The target is a rhodanese-like domain-containing protein from Butyricicoccus.

Target sequence: MQIYRKTTQQMMADTRDKLILDLRKNREFRLGTIPGAVHIYWEDLQNQMQELPKDKPIYMMCYTGETSDEFAQWMQEHGWEAYSIEDGYRGFYRWQITQE

Starting antibody Fv, numbered sequentially along each chain: VH: EVQLVESGAEVKKPGASVKVSCKASGYISPANYIHWVRQAPGQRLEWMGWISIGSGRTKYSQKFQDRVTITRDTSASTAYMELSSLRSEDTAIYYCARGTRKDDDDTGGTYVGPPEYWGQGTLVTVSS VL: QSALTQPASVSGSPGQSITISCTGTSSDVGNSNYVSWFQQHPGKAPKLMLYDVSKRPSGVSSRFSGSKSGNTASLTISGLQAEDEADYYCSSTTRSNIQVFGGGTKLTVL

Here is the predicted structure of the unmutated complex.
């Protein structure tokens, strides 16, 4: 049903060459993000989506998952392989704690 | 710069339905919402509902929820509002307006921002 | 849906400042910073003048300012001009993402 959502664990298990986008504000990005993520605040992303590659998976993270869910659904309807990271940074943080 | 163009005026009989379209120029963002707001002659603005462009999820006012359906066609950059079982008191100008998702710093989530860019309105007249 | 309470009309002379109130409840105004104000001239669509209580969209004059205290939001127009004569509506976004409009205030510039 929700083909646009992936857990942090599922994203980490995806070994393909992938793009990870942190859609949060710069302040939040600088305090900590998913390793390898590229920062683009969601307001800026909406003007730049056509520059994103259509030939590899794109994982998007925001703080709670709400904003990235909207972008992932839209992008999948328009030909991108796009995923929202379930629970956003909160989900990543919970997963990270379980790796300790 | 966003412009919203609504379909033309309609004249309907009681019991019929009307479907108003709202086409956006430059309308691409999955973070946008289309609100529908009506205004009967000489009366206040009434919010009817919104649709999320990204997900297609809707929210309806309690007053209209049994009679209104809001949809969108992302390939045509167009949203639609259909109001069924029309009555004479449904005579009004029906506006579409674009809002955007806003960050909520208190919860870390988001909320649906206000109608920011408005169409010019569609007059729907319901008369027997 | 409940409406926010606004005075039916206010008036002022050119150059004066006026304030329009918008009173709701804790669920729509008191605990929310999602209050907006709209200006509507006769025969025209509404125009967003303020959002998030006090923020101005690009192109809106700094003569328009907003504030909130308790369950009441306020729009203040300073340096009143003839073209400010219009209907003014407040709105709030509730925590369930429902929009609630005020009943509107007719501003007359004398």
């Amino acid at each position: 049903m929700q083909i646009y959502r992936k857990t942090t664990q599922q994203m980490m298990a995806d070994t393909r060459d992938k793009l990870i986008l942190d859609l949060r504000k710069n302040r939040e990005f600088r305090l900590g993000t998913i390793p390898g993520a590229v920062h683009i605040y969601w307001e800026d992303l909406q003007n730049q989506m056509q520059e994103l590659p259509k030939d590899k998976p794109i994982y998007m993270m925001c703080y709670t998952g709400e904003t990235s869910d909207e972008f992932a659904q839209w992008m999948q309807e328009h030909g991108w392989e796009a995923y929202s990271i379930e629970d956003g940074y909160r989900g990543f943080y919970r997963w990270q704690i379980t790796q300790e | 710069e966003v412009q919203l163009v609504e379909s033309g005026a309609e004249v309907k009989k009681p019991g019929a339905s009307v479907k108003v379209s709202c086409k956006a120029s430059g309308y691409i963002s999955p973070a946008n919402y289309i609100h529908w707001v009506r205004q009967a002659p000489g009366q206040r603005l009434e919010w009817m509902g919104w649709i999320s462009i990204g997900s297609g999820r809707t929210k309806y006012s309690q007053k209209f929820q049994d009679r209104v359906t809001i949809t969108r066609d992302t390939s045509a950059s167009t949203a639609y509002m259909e109001l069924s079982s029309l009555r004479s008191e449904d005579t009004a100008i029906y506006y579409c307006a674009r809002g955007t998702r806003k960050d909520d710093d208190d919860t870390g989530g988001t909320y649906v921002g206000p109608p920011e860019y408005w169409g010019q309105g569609t007059l729907v007249t319901v008369s027997s | 849906q409940s409406a926010l309470t606004q005075p039916a009309s206010v008036s002022g002379s050119p150059g004066q400042s006026i304030t329009i109130s918008c009173t709701g409840t804790s669920s729509d105004v008191g605990n929310s910073n999602y209050v907006s104000w709209f200006q509507q001239h006769p025969g025209k669509a509404p125009k967003l003048m303020l959002y998030d209580v006090s923020k101005r969209p690009s192109g809106v004059s700094s003569r328009f300012s907003g504030s909130k205290s308790g369950n009441t939001a306020s729009l203040t127009i300073s340096g009143l001009q003839a073209e400010d004569e219009a209907d003014y509506y407040c709105s709030s976004t509730t925590r369930s993402n429902i929009q609630v409009f005020g009943g509107g205030t007719k501003l007359t510039v004398l």

All structures and outcomes here are computed predictions, plausible but never measured.

Q: Heavy-chain S52 hydrogen-bonds to target E70, and heavy-chain I53 rests against target W74. Do S52E and I53F, both in CDR-H2, weaken or strengthen predicted binding?

A: They weaken it greatly, and the variant cannot be placed reliably on the target. A glutamate facing target E70 may be repelled, though the bulkier phenylalanine could also contribute. The starting design remains the current lead.

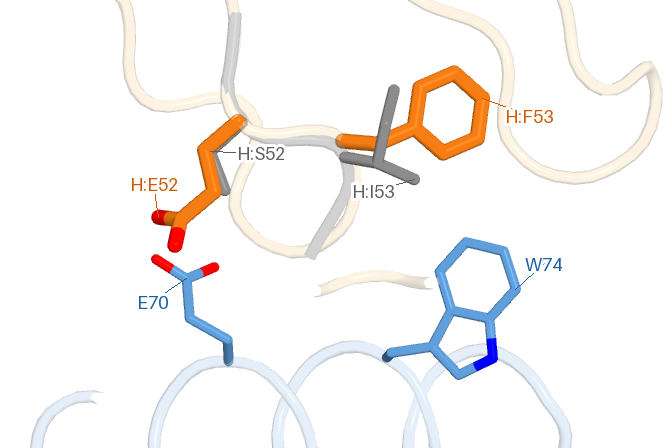
Heavy-chain S52E and I53F are laid onto the starting pose, with old side chains gray, new ones orange, and target E70 and W74 blue. Dashes in these pictures mark polar contacts in a single prediction; only those that persist from model to model count as bonds in the text.

Q: Heavy-chain A31 in CDR-H1 lies against target W42 and F71, while heavy-chain G108 in CDR-H3 grazes target Y63. Can you tell me if A31I with G108R compromises predicted binding?

A: It doesn't; it strengthens it. Heavy-chain I31 keeps both aromatic contacts and reaches target Q46. Heavy-chain R108 leans on target Y63 and forms a salt bridge with E28, despite the target's like-charged R24 nearby. Fuller packing, the charge pair or both may explain the gain. This variant becomes the current lead.

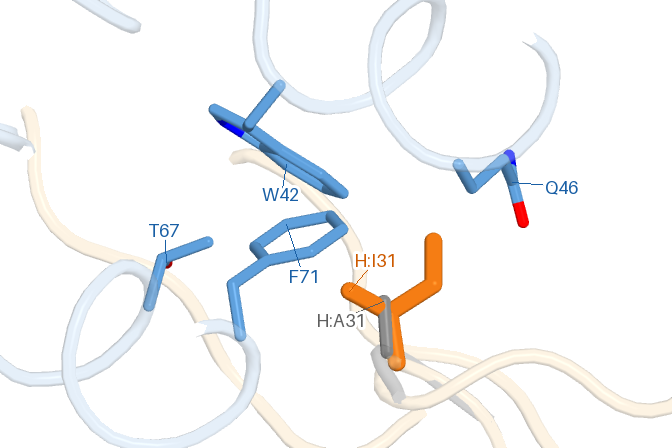
Heavy-chain A31I is shown with target W42, Q46, T67 and F71.

Q: Heavy-chain D105 in CDR-H3 forms a salt bridge with target K25. How would you rate D105H: helps, hurts, or neutral?

A: About neutral, by prediction. The histidine finds no lasting contact, and heavy-chain D103 loses its hydrogen bond to target W42. These interactions seem to add little, perhaps because water competes for the same polar groups. The current lead keeps D105.

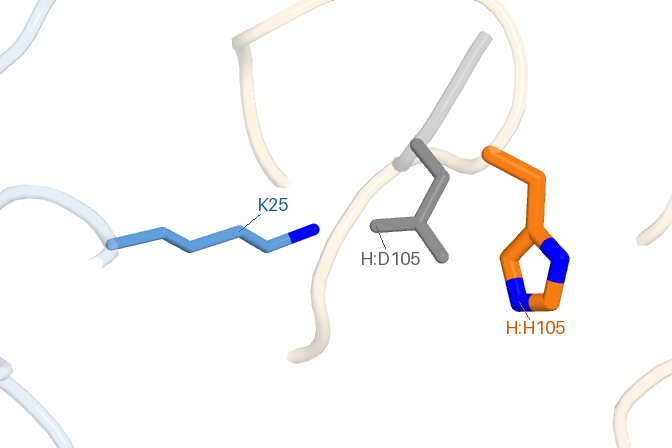
Heavy-chain D105H is shown with target K25.

Q: Heavy-chain I31 touches target W42, Q46 and F71, and heavy-chain S52 hydrogen-bonds to target E70. Is predicted binding lower or higher after I31A and S52R?

A: Much lower, with no dependable bound structure. Arginine complements glutamate in charge but may not fit where serine does, and alanine probably gives up packing. Neither replacement is kept.

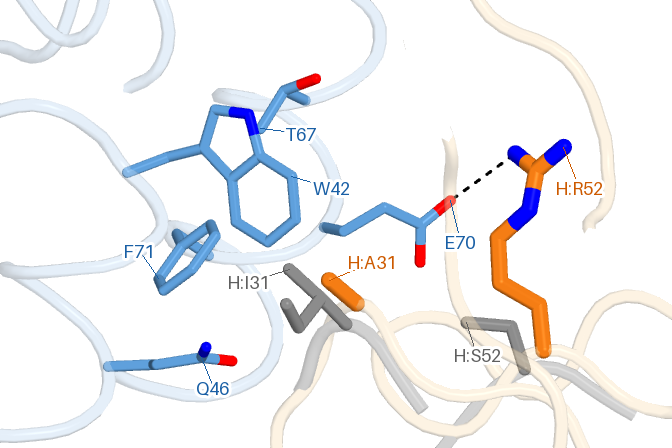
Heavy-chain I31A and S52R are shown with target W42, Q46, E70 and F71.

Q: Heavy-chain P30 in CDR-H1 nestles against target M49, F71 and W74, while heavy-chain K102 in CDR-H3 only brushes target W42. Do P30M and K102W weaken or strengthen modelled binding?

A: They weaken it sharply and are dropped. The model cannot settle on a complex, so no contacts explain the loss. One possibility is that proline's rigid ring helps shape its loop.

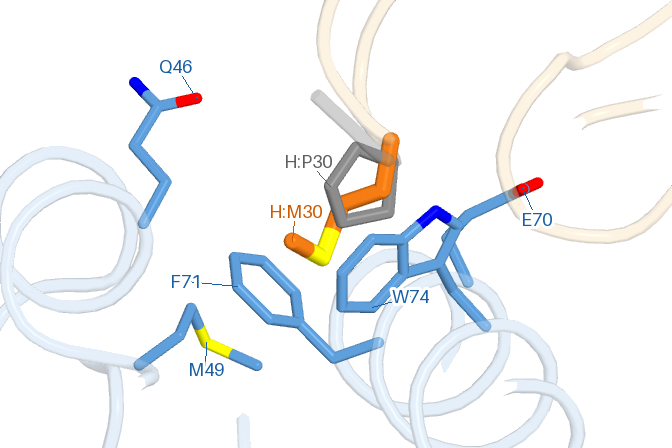
Heavy-chain P30M is shown with target M49, F71 and W74.

Q: Heavy-chain S29 in CDR-H1 touches and hydrogen-bonds to target Q46, and heavy-chain T110 in CDR-H3 skims target W42, E66 and T67. Can you tell me if S29L with T110L compromises binding?

A: Yes, predicted binding is badly compromised, and the antibody's placement becomes uncertain. Both replacements trade a small hydroxyl-bearing side chain for a larger, greasy one, which may suit the polar neighbours poorly. The current lead stands.

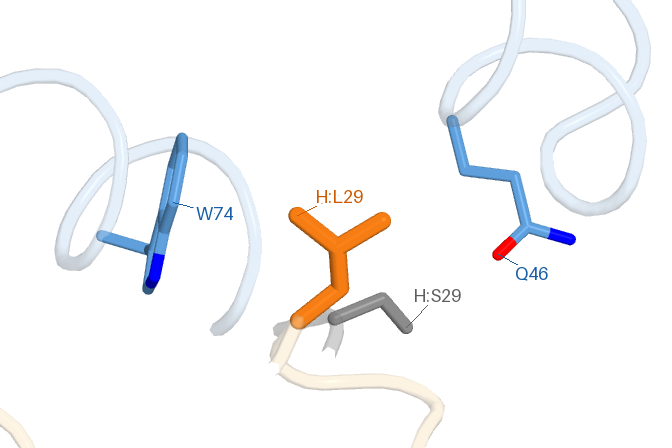
Heavy-chain S29L is shown with target Q46 and W74.

Q: Heavy-chain D106 in CDR-H3 has no persistent target contact, and heavy-chain T110 skims target W42, E66 and T67. How would you rate D106N with T110S: helps, hurts, or neutral?

A: Helps, in the model. Heavy-chain S110 hydrogen-bonds to target T67, while heavy-chain N106 still has no steady partner. Heavy-chain Y33 gains a hydrogen bond to target E70, and heavy-chain R101 switches its salt bridge from target E70 to E66. The smaller serine may let this polar network settle, though removing a negative charge could also help against an acidic surface. Both replacements enter the current lead.

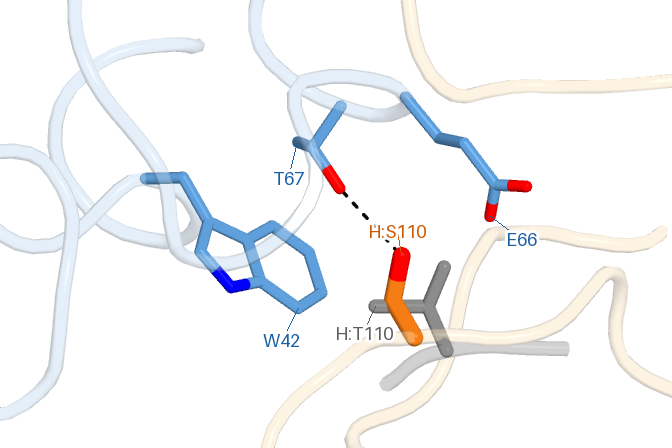
Heavy-chain T110S is shown with target W42, E66 and T67.

Q: Heavy-chain I31 contacts target W42, Q46 and F71. Heavy-chain R108 now lies against target E28 and Y63, hydrogen-bonding to the latter. Is predicted binding lower or higher after I31A and R108Y?

A: Far lower, so neither is kept. Alanine no longer reaches target Q46, and tyrosine preserves the packing without the hydrogen bond. Heavy-chain R101 also comes off target W42, and heavy-chain D103 loses a salt bridge to target K25. The cost is plausibly spread over both loops.

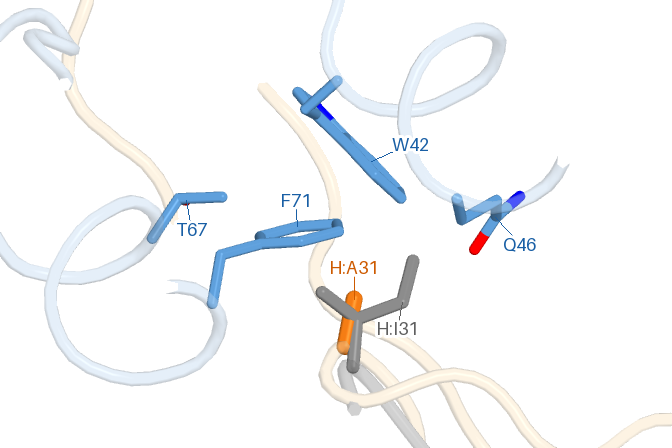
Heavy-chain I31A is shown with target W42, Q46, T67 and F71.

Q: Heavy-chain P30 sits against target M49, F71 and W74, and heavy-chain G54 in CDR-H2 lightly touches target E70, Q73, W74 and E77. Do P30V and G54S weaken or strengthen computed binding?

A: They weaken it. Valine keeps proline's partners and adds packing and a backbone hydrogen bond with target Q46, while serine bonds to target E70 and touches W74. However, heavy-chain Y27 loses its bond to the backbone of target Q46, and heavy-chain S29 and I31 stop packing on that residue, although I31 gains a backbone bond to it. The rearrangement may cost more than the new contacts repay. The current lead is unchanged.

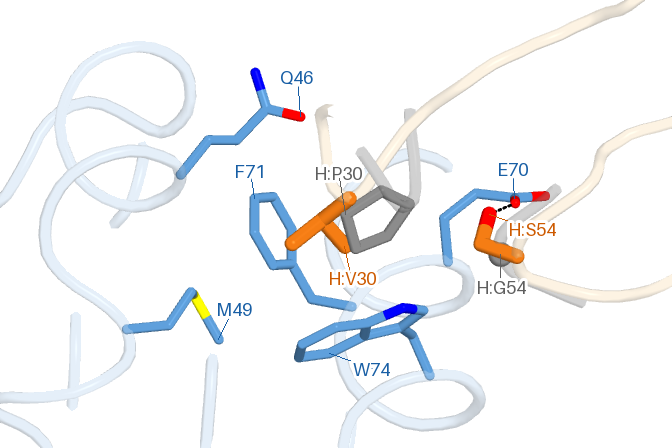
Heavy-chain P30V and G54S are shown with target Q46, M49, E70, F71 and W74.

Q: Heavy-chain S52 hydrogen-bonds to target E70. Heavy-chain R101 in CDR-H3 lies along target W42 and T67 and pairs with E66. Can you tell me if S52R with R101V compromises binding?

A: Yes, severely, in a prediction that yields no trustworthy complex. Valine cannot form the salt bridge, and arginine may again crowd heavy-chain position 52. Both are discarded.

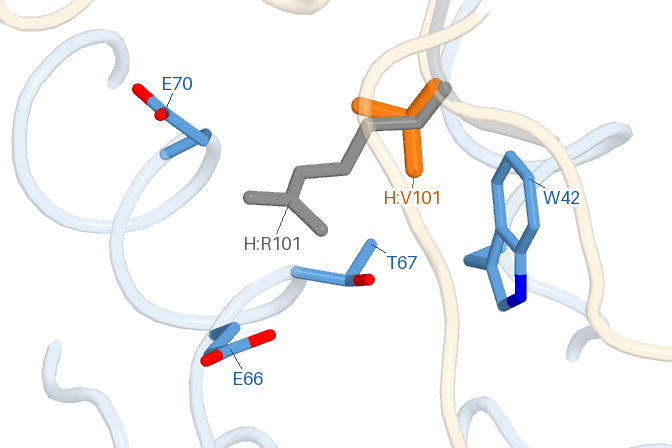
Heavy-chain R101V is laid onto the earlier pose beside target W42, E66, T67 and E70.

Q: Heavy-chain S52 bonds to target E70, and heavy-chain I53 leans on target W74. How would you rate S52H with I53H: helps, hurts, or neutral?

A: Hurts, by a wide predicted margin, and neither is kept. Heavy-chain H52 touches target E70 without the hydrogen bond, heavy-chain H53 has no stable contact, and heavy-chain S55 loses its bonds to target E70. Position 52 seems to need a small residue, although it is never changed alone.

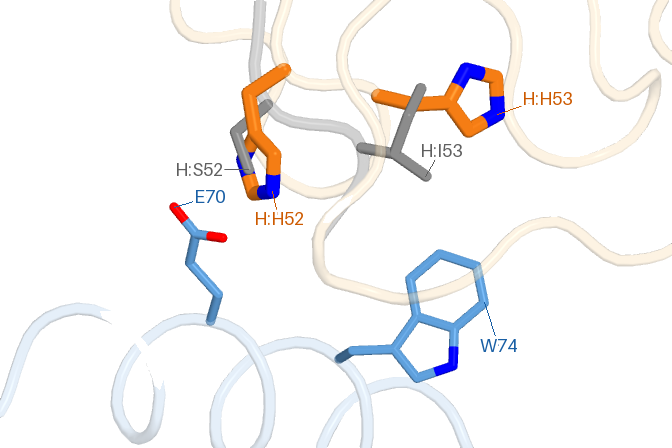
Heavy-chain S52H and I53H are shown with target E70 and W74.

Q: Heavy-chain Y33 in CDR-H1 hydrogen-bonds to target E70, and heavy-chain R108 touches target E28 and bonds to Y63. Is modelled binding lower or higher after Y33K and R108L?

A: Much lower. Lysine hardly reaches target E70 despite its opposite charge, and leucine retains packing but cannot hydrogen-bond. Heavy-chain I31 loses target Q46, and heavy-chain S110 loses its bond to target T67. Lost polar contacts are a likely cause, and the current lead stays.

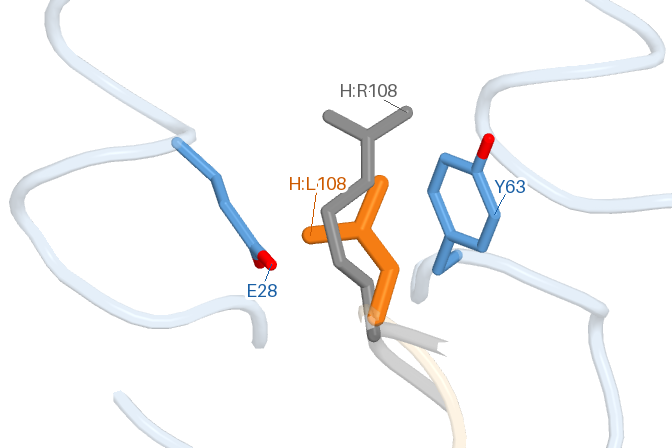
Heavy-chain R108L is shown with target E28 and Y63.

Q: Heavy-chain S110 hydrogen-bonds to target T67. Can you tell me if S110H compromises binding?

A: Yes, predicted binding falls steeply. Histidine touches and bonds to target E66 instead, while heavy-chain R101 loses its salt bridge there and heavy-chain Y33 loses its bond to target E70. This lone replacement suggests that a bulky ring here disrupts its neighbours' network. Serine stays.

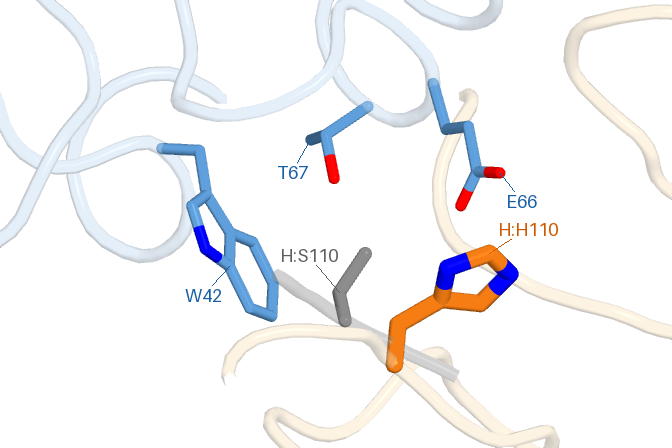
Heavy-chain S110H is shown with target W42, E66 and T67.

Q: Heavy-chain R101 contacts target W42 and T67 and pairs with E66, while heavy-chain R108 engages target E28 and Y63. Do R101Y and R108S weaken or strengthen predicted binding?

A: They weaken it greatly and are set aside. Tyrosine keeps the packing but not the salt bridge, and serine bonds to target E28 and touches Y63. The links from heavy-chain D105 to target K25 and from heavy-chain S110 to target T67 also go. Removing two positive charges beside target glutamates is probably costly.

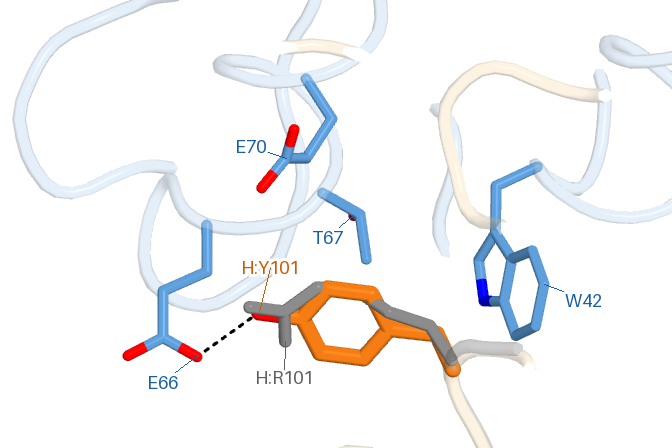
Heavy-chain R101Y is shown with target W42, E66, T67 and E70.

Q: Take the same heavy-chain arginines, R101 paired with target E66 and R108 against target E28 and Y63. How would you rate R101N with R108V: helps, hurts, or neutral?

A: Hurts, and the computed loss is large. Asparagine holds only target W42 and valine only target Y63, while heavy-chain Y33, D105 and S110 lose their polar links. Short, neutral side chains seem to lack the reach and charge these sites favor. Both arginines remain.

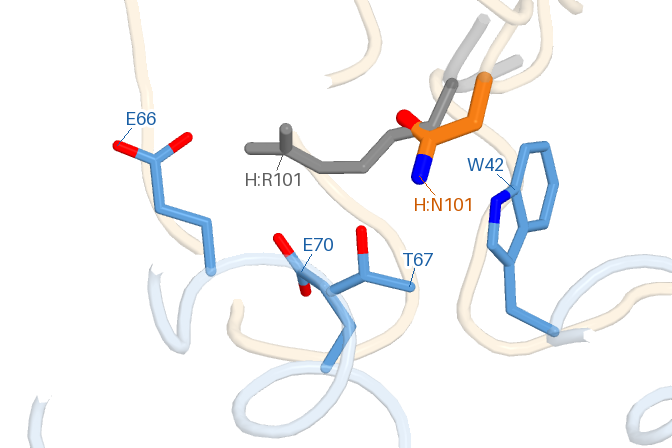
Heavy-chain R101N is shown with target W42, E66, T67 and E70.

Q: Heavy-chain I31 fits against target W42, Q46 and F71, and heavy-chain Y33 bonds to target E70. Is predicted binding lower or higher after I31L and Y33R?

A: Far lower. Leucine keeps the same partners, and heavy-chain R33 and R101 both form salt bridges with target E70. Yet heavy-chain S55 loses its bonds to that glutamate, and R101 leaves target W42. The new charge pairs may displace a better arrangement, though leucine's shape could matter too. Neither replacement is kept.

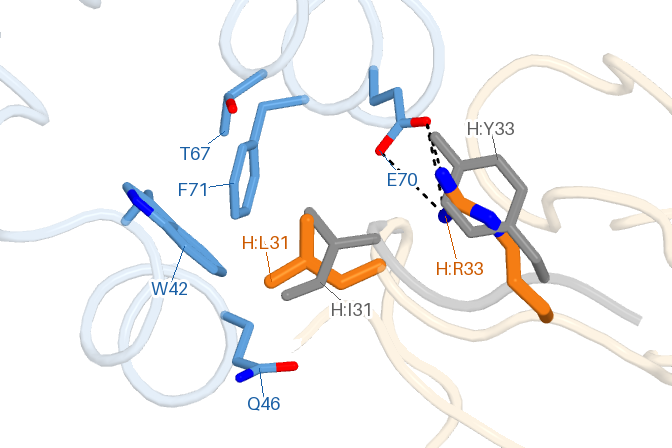
Heavy-chain I31L and Y33R are shown with target W42, Q46, E70 and F71.

Q: Heavy-chain G56 in CDR-H2 makes no lasting contact with the target. Does G56R weaken or strengthen predicted binding?

A: It strengthens it. Arginine forms a salt bridge with target E77, and heavy-chain A76 in the framework comes to rest on target W74. The likely advantage is an added charge pair from a position with no contact to sacrifice. This variant becomes the current lead.

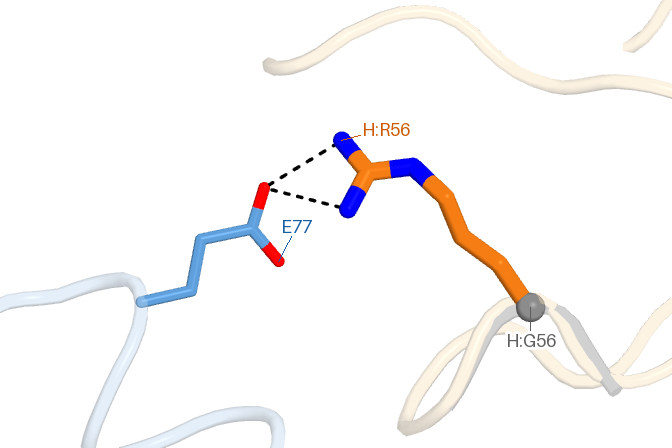
Heavy-chain G56R is shown with target E77.

Q: Heavy-chain G54 grazes target E70, Q73 and W74. Heavy-chain D103 in CDR-H3 pairs with the target's K25, bonds to its Y41 and touches its W42, close to its like-charged E43. Can you tell me if G54H with D103N compromises binding?

A: Yes, predicted binding is heavily compromised, and no reliable bound arrangement emerges. Asparagine might ease repulsion from target E43 but gives up the salt bridge, and histidine may be too large for glycine's place. Both are dropped.

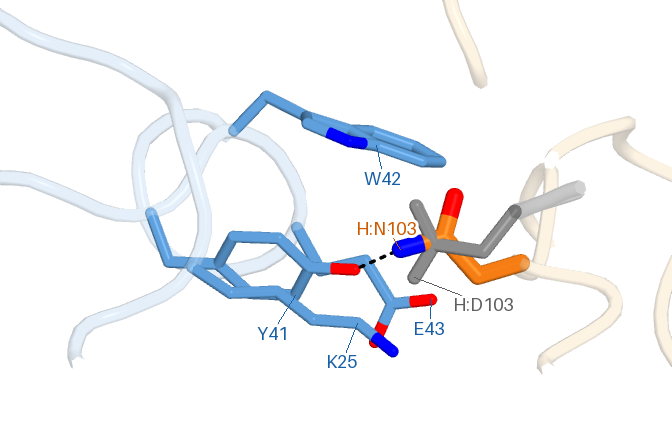
Heavy-chain D103N is shown with target K25, Y41, W42 and E43.

The best design overall carries heavy-chain A31I, G56R, D106N, G108R and T110S, with the light-chain sequence unchanged. It is predicted to bind far better than the start, through a confidently modelled interface.

Final design: VH: EVQLVESGAEVKKPGASVKVSCKASGYISPINYIHWVRQAPGQRLEWMGWISIGSRRTKYSQKFQDRVTITRDTSASTAYMELSSLRSEDTAIYYCARGTRKDDDNTRGSYVGPPEYWGQGTLVTVSS VL: QSALTQPASVSGSPGQSITISCTGTSSDVGNSNYVSWFQQHPGKAPKLMLYDVSKRPSGVSSRFSGSKSGNTASLTISGLQAEDEADYYCSSTTRSNIQVFGGGTKLTVL

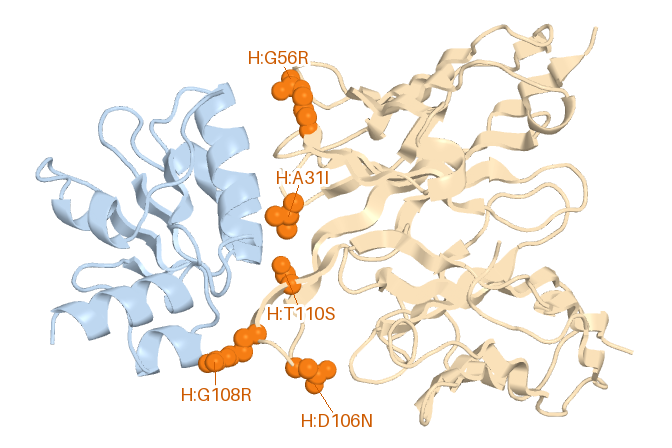
The final complex is shown with the target pale blue, the binder pale orange, and side chains that differ from the start as orange spheres.

Against this target, the predictions favor an interface carried by the heavy chain. Compact nonpolar side chains, heavy-chain P30, I31 and I53, cover the patch formed by target W42, M49, F71 and W74. Hydroxyl groups supply hydrogen bonds around it: heavy-chain Y27 and S29 to target Q46, heavy-chain Y33, S52 and S55 to target E70, and heavy-chain S110 to target T67.

The predictions also favor long, positive side chains near the other glutamates, with heavy-chain R56 and R72 at target E77, heavy-chain R101 at target E66, and heavy-chain R108 at target E28 and Y63. Heavy-chain D103 pairs with target K25, whereas the bridge from heavy-chain D105 appears dispensable.

They disfavor bulk at heavy-chain positions 52, 54 and 110, loss of the arginines at 101 and 108, and trading the hydroxyls around target E70 for charged groups. Most of these lessons come from paired replacements, so the clearest preferences are for a small serine at heavy-chain position 110 and an arginine at 56.